Improving an antibody Fv against the head decoration protein

The target is the head decoration protein, or one domain of it: MSMQEKFETTMDNLFAASQIMPVVNDSMTIKKSQGVLKRGALLDKDGNLCTVDSGKTTISEVYAVLAEDVDTASADKSAPVYLTGEFNEDALSFKTENSAAIADFKPSARKVGIFFKKSI
The starting binder is an antibody Fv, shown as the heavy chain (HC) and light chain (LC) variable domains: VH: QVQLQQSGADLVRPGASVKLSCTASGFPVLYNLMHWVKQRPEQGLEWIGRIFALKGTTKYAPKFQDKATLTADTSSNTAYLQLSSLTSEDTAVYYCGRGSYIDSWGQGTTLTVSS VL: DIVMTQSQKLMSTSVGDRVSITCKASQIVSYYVAWYQQKPGQSPKPLIYLASKRFTGVPDRFTGSGSGTDFTLTINNVQSDDLADYFCLQTLFLLRTFGAGTKLELK

Every structure and every binding outcome on this page is computed from predicted complexes, not measured. Residues are numbered sequentially along each chain.

Round 1 starts from the design above. In comparison to the reference, the binder carrying LC F93P shows a predicted loss of affinity for the target. Phe93 sits in CDR-L3, where its ring rests against the target's Ser78. With Pro93 the model no longer settles on a placement that can be trusted, so the new contacts can't be read. Proline is smaller, has no aromatic ring and makes the backbone more rigid, which probably suits this loop poorly. The reference stays as it was.

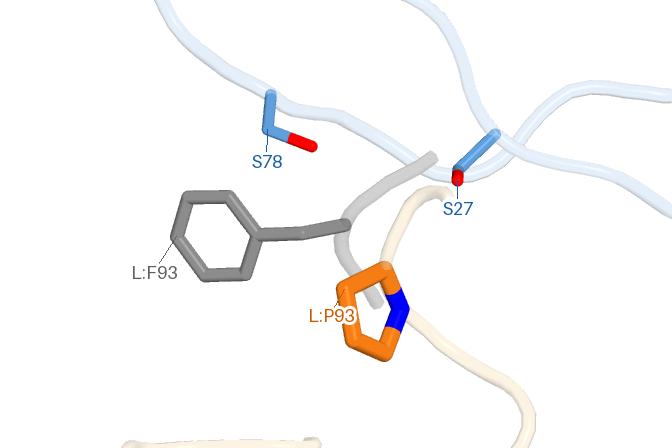
Close-up of LC F93P, with the old side chain in gray, the new one in orange and the target's Ser27 and Ser78 in blue. Dashes in these pictures mark polar contacts in a single prediction; only those that persist from model to model count as bonds in the text.

Round 2 brings three replacements. If we introduce HC T57Y, HC S100H and LC L92V together, what we will see, according to the model, is far looser binding. In the reference, HC Thr57 in CDR-H2 only grazes the target's Tyr63. HC Ser100 in CDR-H3 lies against Asn25 and hydrogen-bonds to its backbone. LC Leu92 in CDR-L3 uses its own backbone to hydrogen-bond with Ser27 and Ser78, while its side chain covers Ala79 and Pro80. None of the three new residues gets a dependable placement, so the contacts don't explain the result, and the blame can't be divided among them. The reference is unchanged.

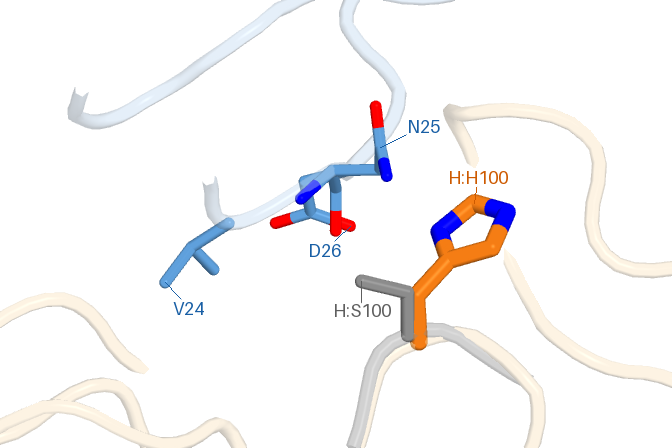
Close-up of HC S100H, laid onto the earlier design's pose, with the target's Val24, Asn25 and Asp26.

Round 3 is a single replacement. HC K55H on the binder: predicted binding far up vs. the reference. Position 55 is in CDR-H2. Lys55 lies along the target's Tyr63, Leu83 and Val112, and its side chain hydrogen-bonds to the backbone of all three. His55 covers the same three residues and keeps the hydrogen bonds to Leu83 and Val112, losing only the one to Tyr63. The contact list alone would not suggest a gain. A likely reason is that histidine, which is usually mostly uncharged, can sit against greasy Leu83 and Val112 without burying lysine's full charge, and still has a polar ring for hydrogen bonding. K55H is carried forward, and this design becomes the reference.

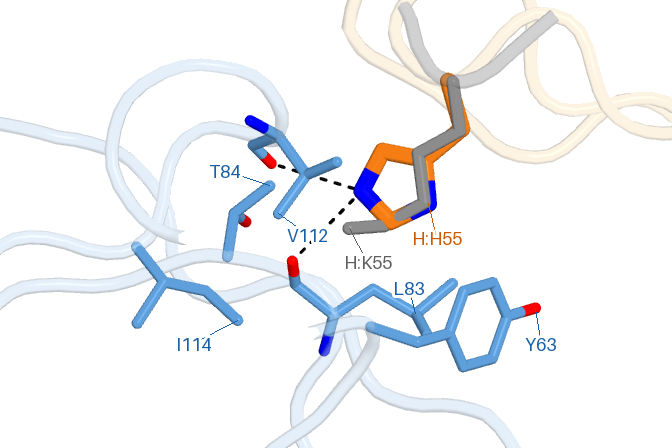
Close-up of HC K55H, with the target's Tyr63, Leu83, Thr84, Val112 and Ile114.

Round 4 combines HC K59V, HC R98D and LC Y32N, and leaves the binder a weaker binder by prediction. The two heavy-chain positions had little to lose: Lys59 in CDR-H2 brushes Tyr63, and Arg98 in CDR-H3 brushes Met3. Their replacements touch nothing steadily. LC Tyr32 in CDR-L1 does more, with a hydrogen bond to the target's Glu68 and a ring lying over Glu68 and Pro80. Asn32 loses all of that, perhaps because its side chain is shorter and has no ring. HC Arg50 and HC His55 also lose contacts with Tyr63. The three changes came together, so their shares are unknown. The reference stays.

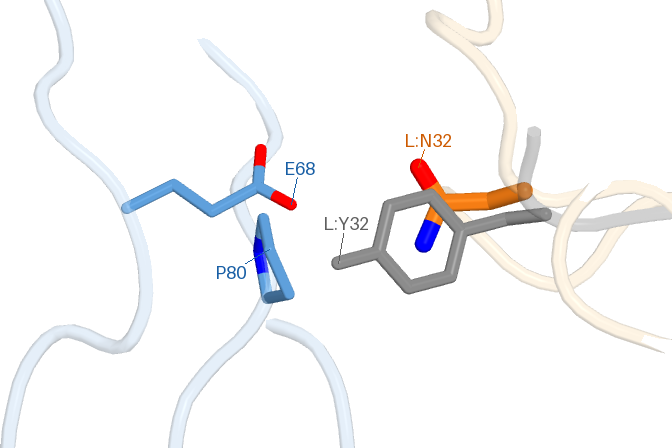
Close-up of LC Y32N, with the target's Glu68 and Pro80.

Round 5 tries HC S100Y, LC Y49I and LC L92G. In comparison to the reference, the binder carrying these three shows a large predicted loss of affinity for the target. The heavy-chain change looks reasonable by itself: Ser100 gives up hydrogen bonds to Glu5 and to the backbone of Asn25, while Tyr100 covers Asn25 and Asp26 and hydrogen-bonds to Ser27. Position 49, in the light-chain framework, has no steady contact either way. At position 92, Leu packs against Ser78 and Ala79. Gly92 has no side chain to do so and keeps only a backbone hydrogen bond, now to Ser78 instead of Ser27. That lost packing may account for part of the drop, though the round can't prove it. The reference is kept.

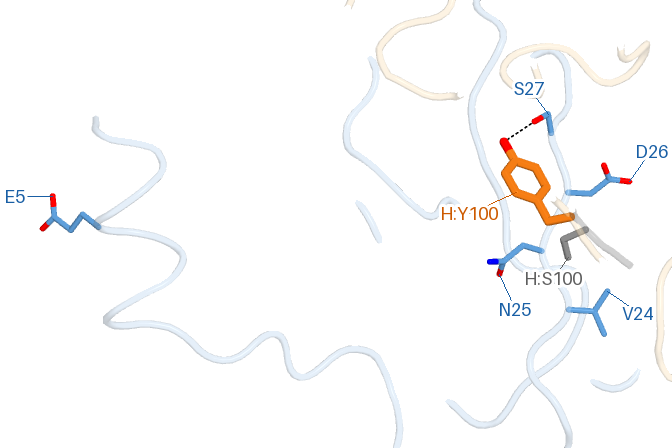
Close-up of HC S100Y, with the target's Glu5, Val24, Asn25, Asp26 and Ser27.

Round 6 goes to the edge of the interface. If we introduce LC T56M, what we will see is roughly steady binding, as far as the model can tell. Thr56 in CDR-L2 just reaches the target's Lys6, and Met56 has no steady contact at all. HC His55 also loses its packing on Tyr63, without a clear cost. The simplest inference is that position 56 contributes little with either side chain. The replacement is not carried forward.

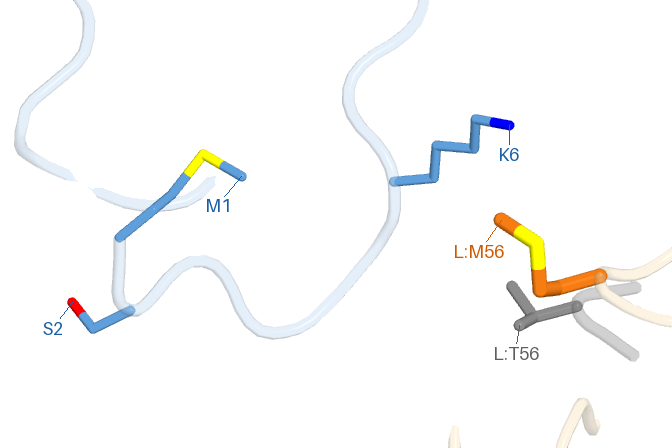
Close-up of LC T56M, with the target's Met1, Ser2 and Lys6.

Round 7 changes HC F27L, HC H55L and LC L94T. These three on the binder: predicted binding far down vs. the reference. Position 27, in CDR-H1, has no steady contact before or after. Leu55 still packs on Tyr63 and Val112 but loses Leu83 and both backbone hydrogen bonds, as expected of a side chain that cannot form them. In CDR-L3, Leu94 has a backbone hydrogen bond to Ser27, while Thr94 only skims Ser27, Met28 and Thr29. HC Arg50 loses a hydrogen bond to Tyr63 too. No single change can be held responsible, and the reference stands.

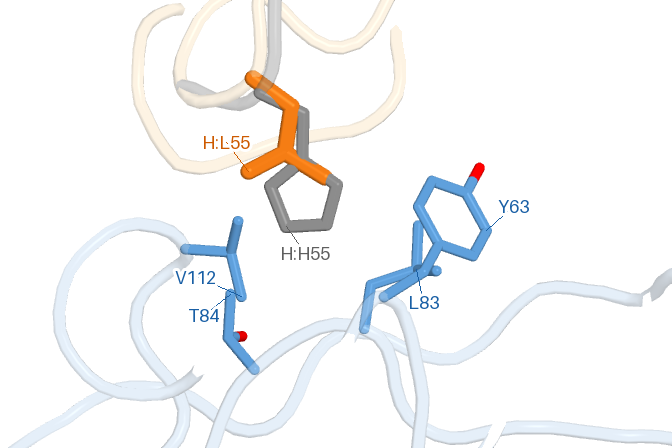
Close-up of HC H55L, with the target's Tyr63, Leu83, Thr84 and Val112.

Round 8 puts in HC N32H, HC H55Y and LC L92N, which leave the binder a much weaker binder in the model's estimate. Asn32 in CDR-H1 has no steady contact to lose. His55 holds Tyr63, Leu83 and Val112, and LC Leu92 holds Ser27, Ser78 and Ala79. All three new residues lack a reliable placement, so their contacts can't be compared. Tyr55 is bulkier than histidine and may fit less easily here, but that is a guess from size alone. Nothing is carried forward.

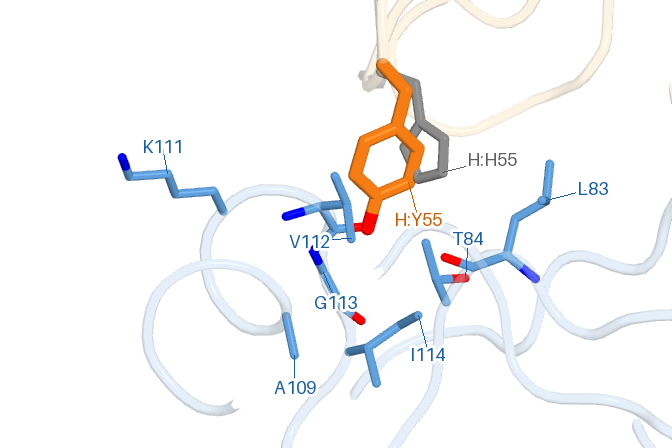
Close-up of HC H55Y, laid onto the earlier design's pose, with the target's Leu83, Thr84, Ala109, Lys111, Val112, Gly113 and Ile114.

Round 9 stays on the heavy chain. In comparison to the reference, the binder carrying Y31N, R50A and H55Q shows a large predicted loss of affinity for the target. Tyr31 in CDR-H1 lightly touches Val24. Arg50 in CDR-H2 forms a salt bridge with Asp26 and a hydrogen bond to Tyr63, and His55 makes its usual contacts. The new residues have no trustworthy placement, but alanine has no charge and cannot replace the salt bridge, which is a plausible part of the drop. The reference remains.

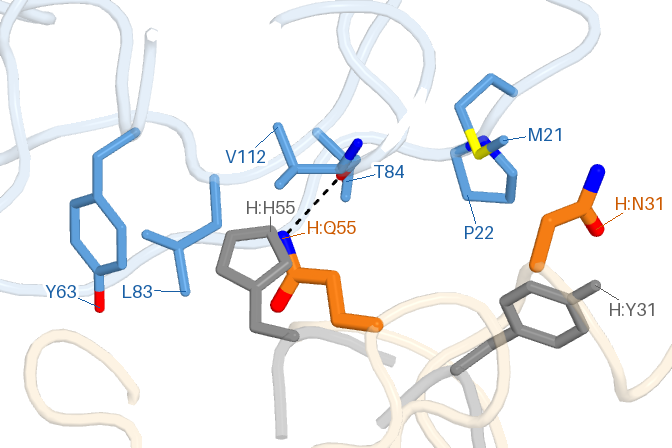
Close-up of HC H55Q and HC Y31N, with the target's Met21, Pro22, Tyr63, Leu83, Thr84 and Val112.

Round 10 covers both chains. If we introduce HC L54F, HC Y101R and LC L94I, what we will see is tighter predicted binding. The clearest change is in CDR-H2, where Leu54 only grazes Thr84 and Val112, while Phe54 packs on Met21, Thr84, Val112 and Gly113. The larger aromatic surface probably helps. In CDR-H3, Arg101 skims Asn25 just as Tyr101 did, and LC Ile94 keeps the backbone hydrogen bond to Ser27. Some contacts go: Arg50 and His55 let go of Tyr63, and Ser100 loses its hydrogen bond to Asn25. All three replacements are carried forward in the new reference.

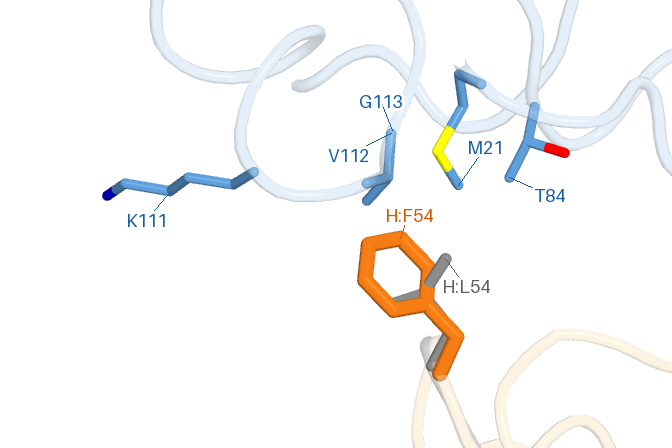
Close-up of HC L54F, with the target's Met21, Thr84, Lys111, Val112 and Gly113.

Round 11 has HC S100Y, HC R101Y and LC Y49K on the binder: predicted binding up vs. the reference. Ser100 packs only on Asn25. Tyr100 covers Asn25 and Asp26 and hydrogen-bonds to Ser27, the same contacts it made in round 5 with different partners. Its ring and hydroxyl likely suit this polar stretch. R101Y restores the starting residue, which now has no steady contact, and Lys49 has none either. In CDR-L3, the backbone hydrogen bond to Ser27 passes from Ile94 to Thr91. All three are carried forward, and this design is the new reference.

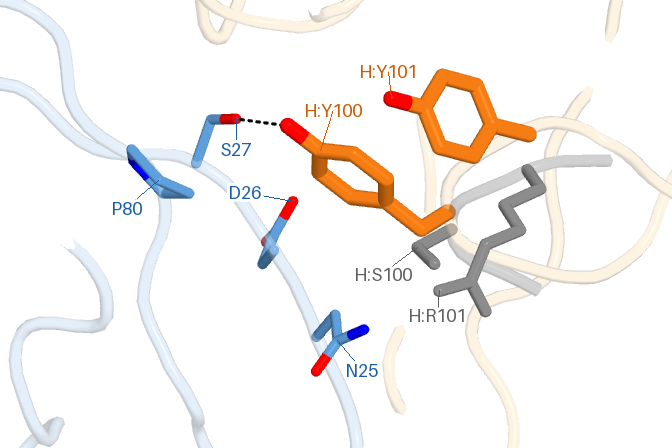
Close-up of HC S100Y and HC R101Y, with the target's Asn25, Asp26, Ser27 and Pro80.

Round 12 replaces three CDR-H2 residues. HC R50K, F52T and H55L leave the binder a weaker binder, again by prediction. Lys50 keeps the salt bridge with Asp26. Phe52 packs on Val24, Leu83 and Thr84, whereas the smaller Thr52 only skims Asp26 and Leu83. Leu55 gives up Leu83, Val112 and its hydrogen bond, and packs on Tyr63 instead. The whole pose shifts: Phe54 leaves Met21 and Val112 for Val24, and Leu33 loses Val24, while Tyr31 gains Val24 and LC Leu50 gains Phe7. Lost aromatic packing at 52 may matter, but it isn't isolated. The reference stays.

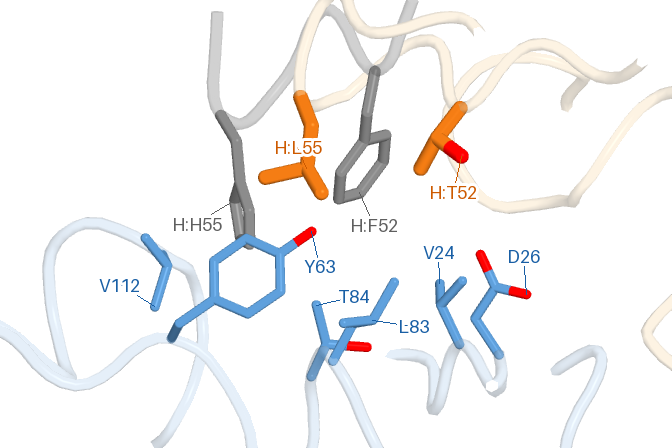
Close-up of HC H55L and HC F52T, with the target's Val24, Asp26, Tyr63, Leu83, Thr84 and Val112.

Round 13 is one small swap. In comparison to the reference, the binder carrying LC I94L shows about no change in predicted affinity for the target. Ile94 packs on Met28, while Leu94 lightly touches Asp26 and Ser27, and HC Arg50 regains a hydrogen bond to Tyr63. The two side chains are similar in size and equally greasy, which fits the flat result. Ile94 stays in the reference.

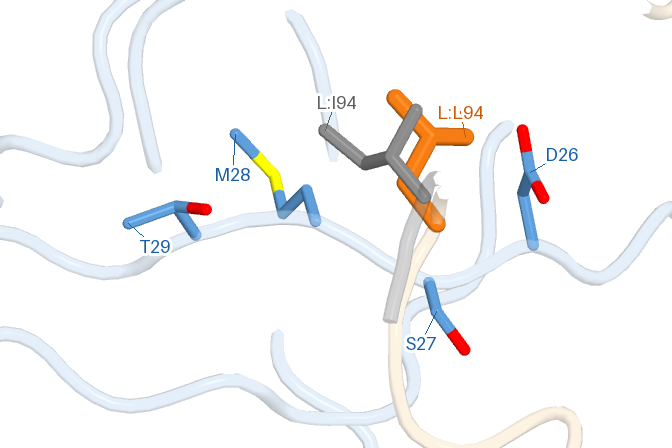
Close-up of LC I94L, with the target's Asp26, Ser27, Met28 and Thr29.

Round 14 changes three contact residues. If we introduce HC Y100F, LC Y32T and LC L92D, what we will see is far looser binding, as predicted. Phe100 still covers Asn25 and Asp26 but, without the hydroxyl, loses the hydrogen bond to Ser27. Thr32 loses the contacts with Glu68 and Pro80. Asp92 has backbone hydrogen bonds to Ser27 and Ser78 but no longer packs on Ser78 and Ala79. Each loss could contribute, and the round doesn't separate them. The reference is not replaced.

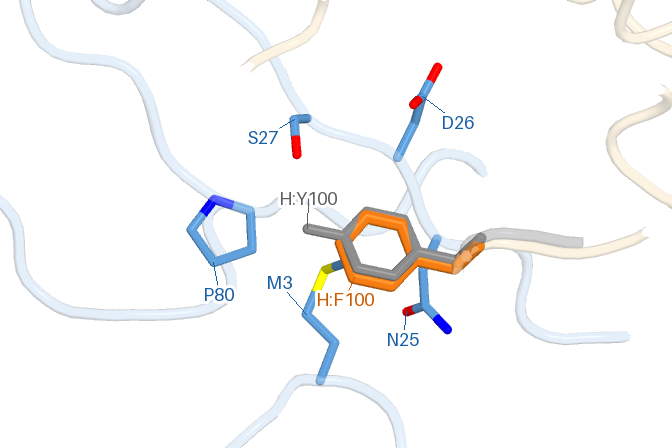
Close-up of HC Y100F, with the target's Met3, Asn25, Asp26, Ser27 and Pro80.

The best design overall is therefore the one from round 11, predicted to bind far better than the start. It differs by HC L54F, K55H and S100Y and LC Y49K and L94I: VH: QVQLQQSGADLVRPGASVKLSCTASGFPVLYNLMHWVKQRPEQGLEWIGRIFAFHGTTKYAPKFQDKATLTADTSSNTAYLQLSSLTSEDTAVYYCGRGYYIDSWGQGTTLTVSS VL: DIVMTQSQKLMSTSVGDRVSITCKASQIVSYYVAWYQQKPGQSPKPLIKLASKRFTGVPDRFTGSGSGTDFTLTINNVQSDDLADYFCLQTLFILRTFGAGTKLELK

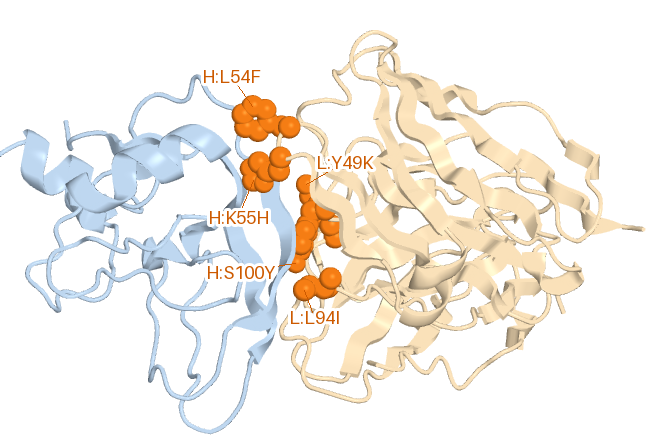
The whole final complex, with the target in pale blue, the binder in pale orange and the side chains that differ from the start as orange spheres.

What this target wants, as far as the predictions go, is a mostly greasy and aromatic surface with a few well-placed polar groups. CDR-H2 carries much of it. At HC 55 they favor histidine: it beats lysine in a direct swap, while leucine, tyrosine and glutamine appear only in losing groups. At HC 54 they favor phenylalanine over Met21, Thr84, Val112 and Gly113, though it arrived with two other changes. Phe52 looks worth keeping for its packing on Val24, Leu83 and Thr84. At HC 50 a positive charge facing Asp26 seems sensible. Lysine keeps that salt bridge, but only within a weaker trio, so arginine is the safer choice.

In CDR-H3, tyrosine at HC 100 suits Asn25, Asp26 and Ser27, with the caution that it appears in both a losing and a winning group. On the light chain, the predictions favor Tyr32 against Glu68 and Pro80, and a greasy leucine at 92. Valine, glycine, asparagine and aspartate at 92 all fall in much weaker groups, never alone. Phe93 is better supported, since proline there is worse by itself. Position 94 accepts isoleucine or leucine about equally, and LC 56 seems free to vary. What to avoid, then, is trimming the aromatic contacts, removing the charge opposite Asp26, or putting a proline at LC 93.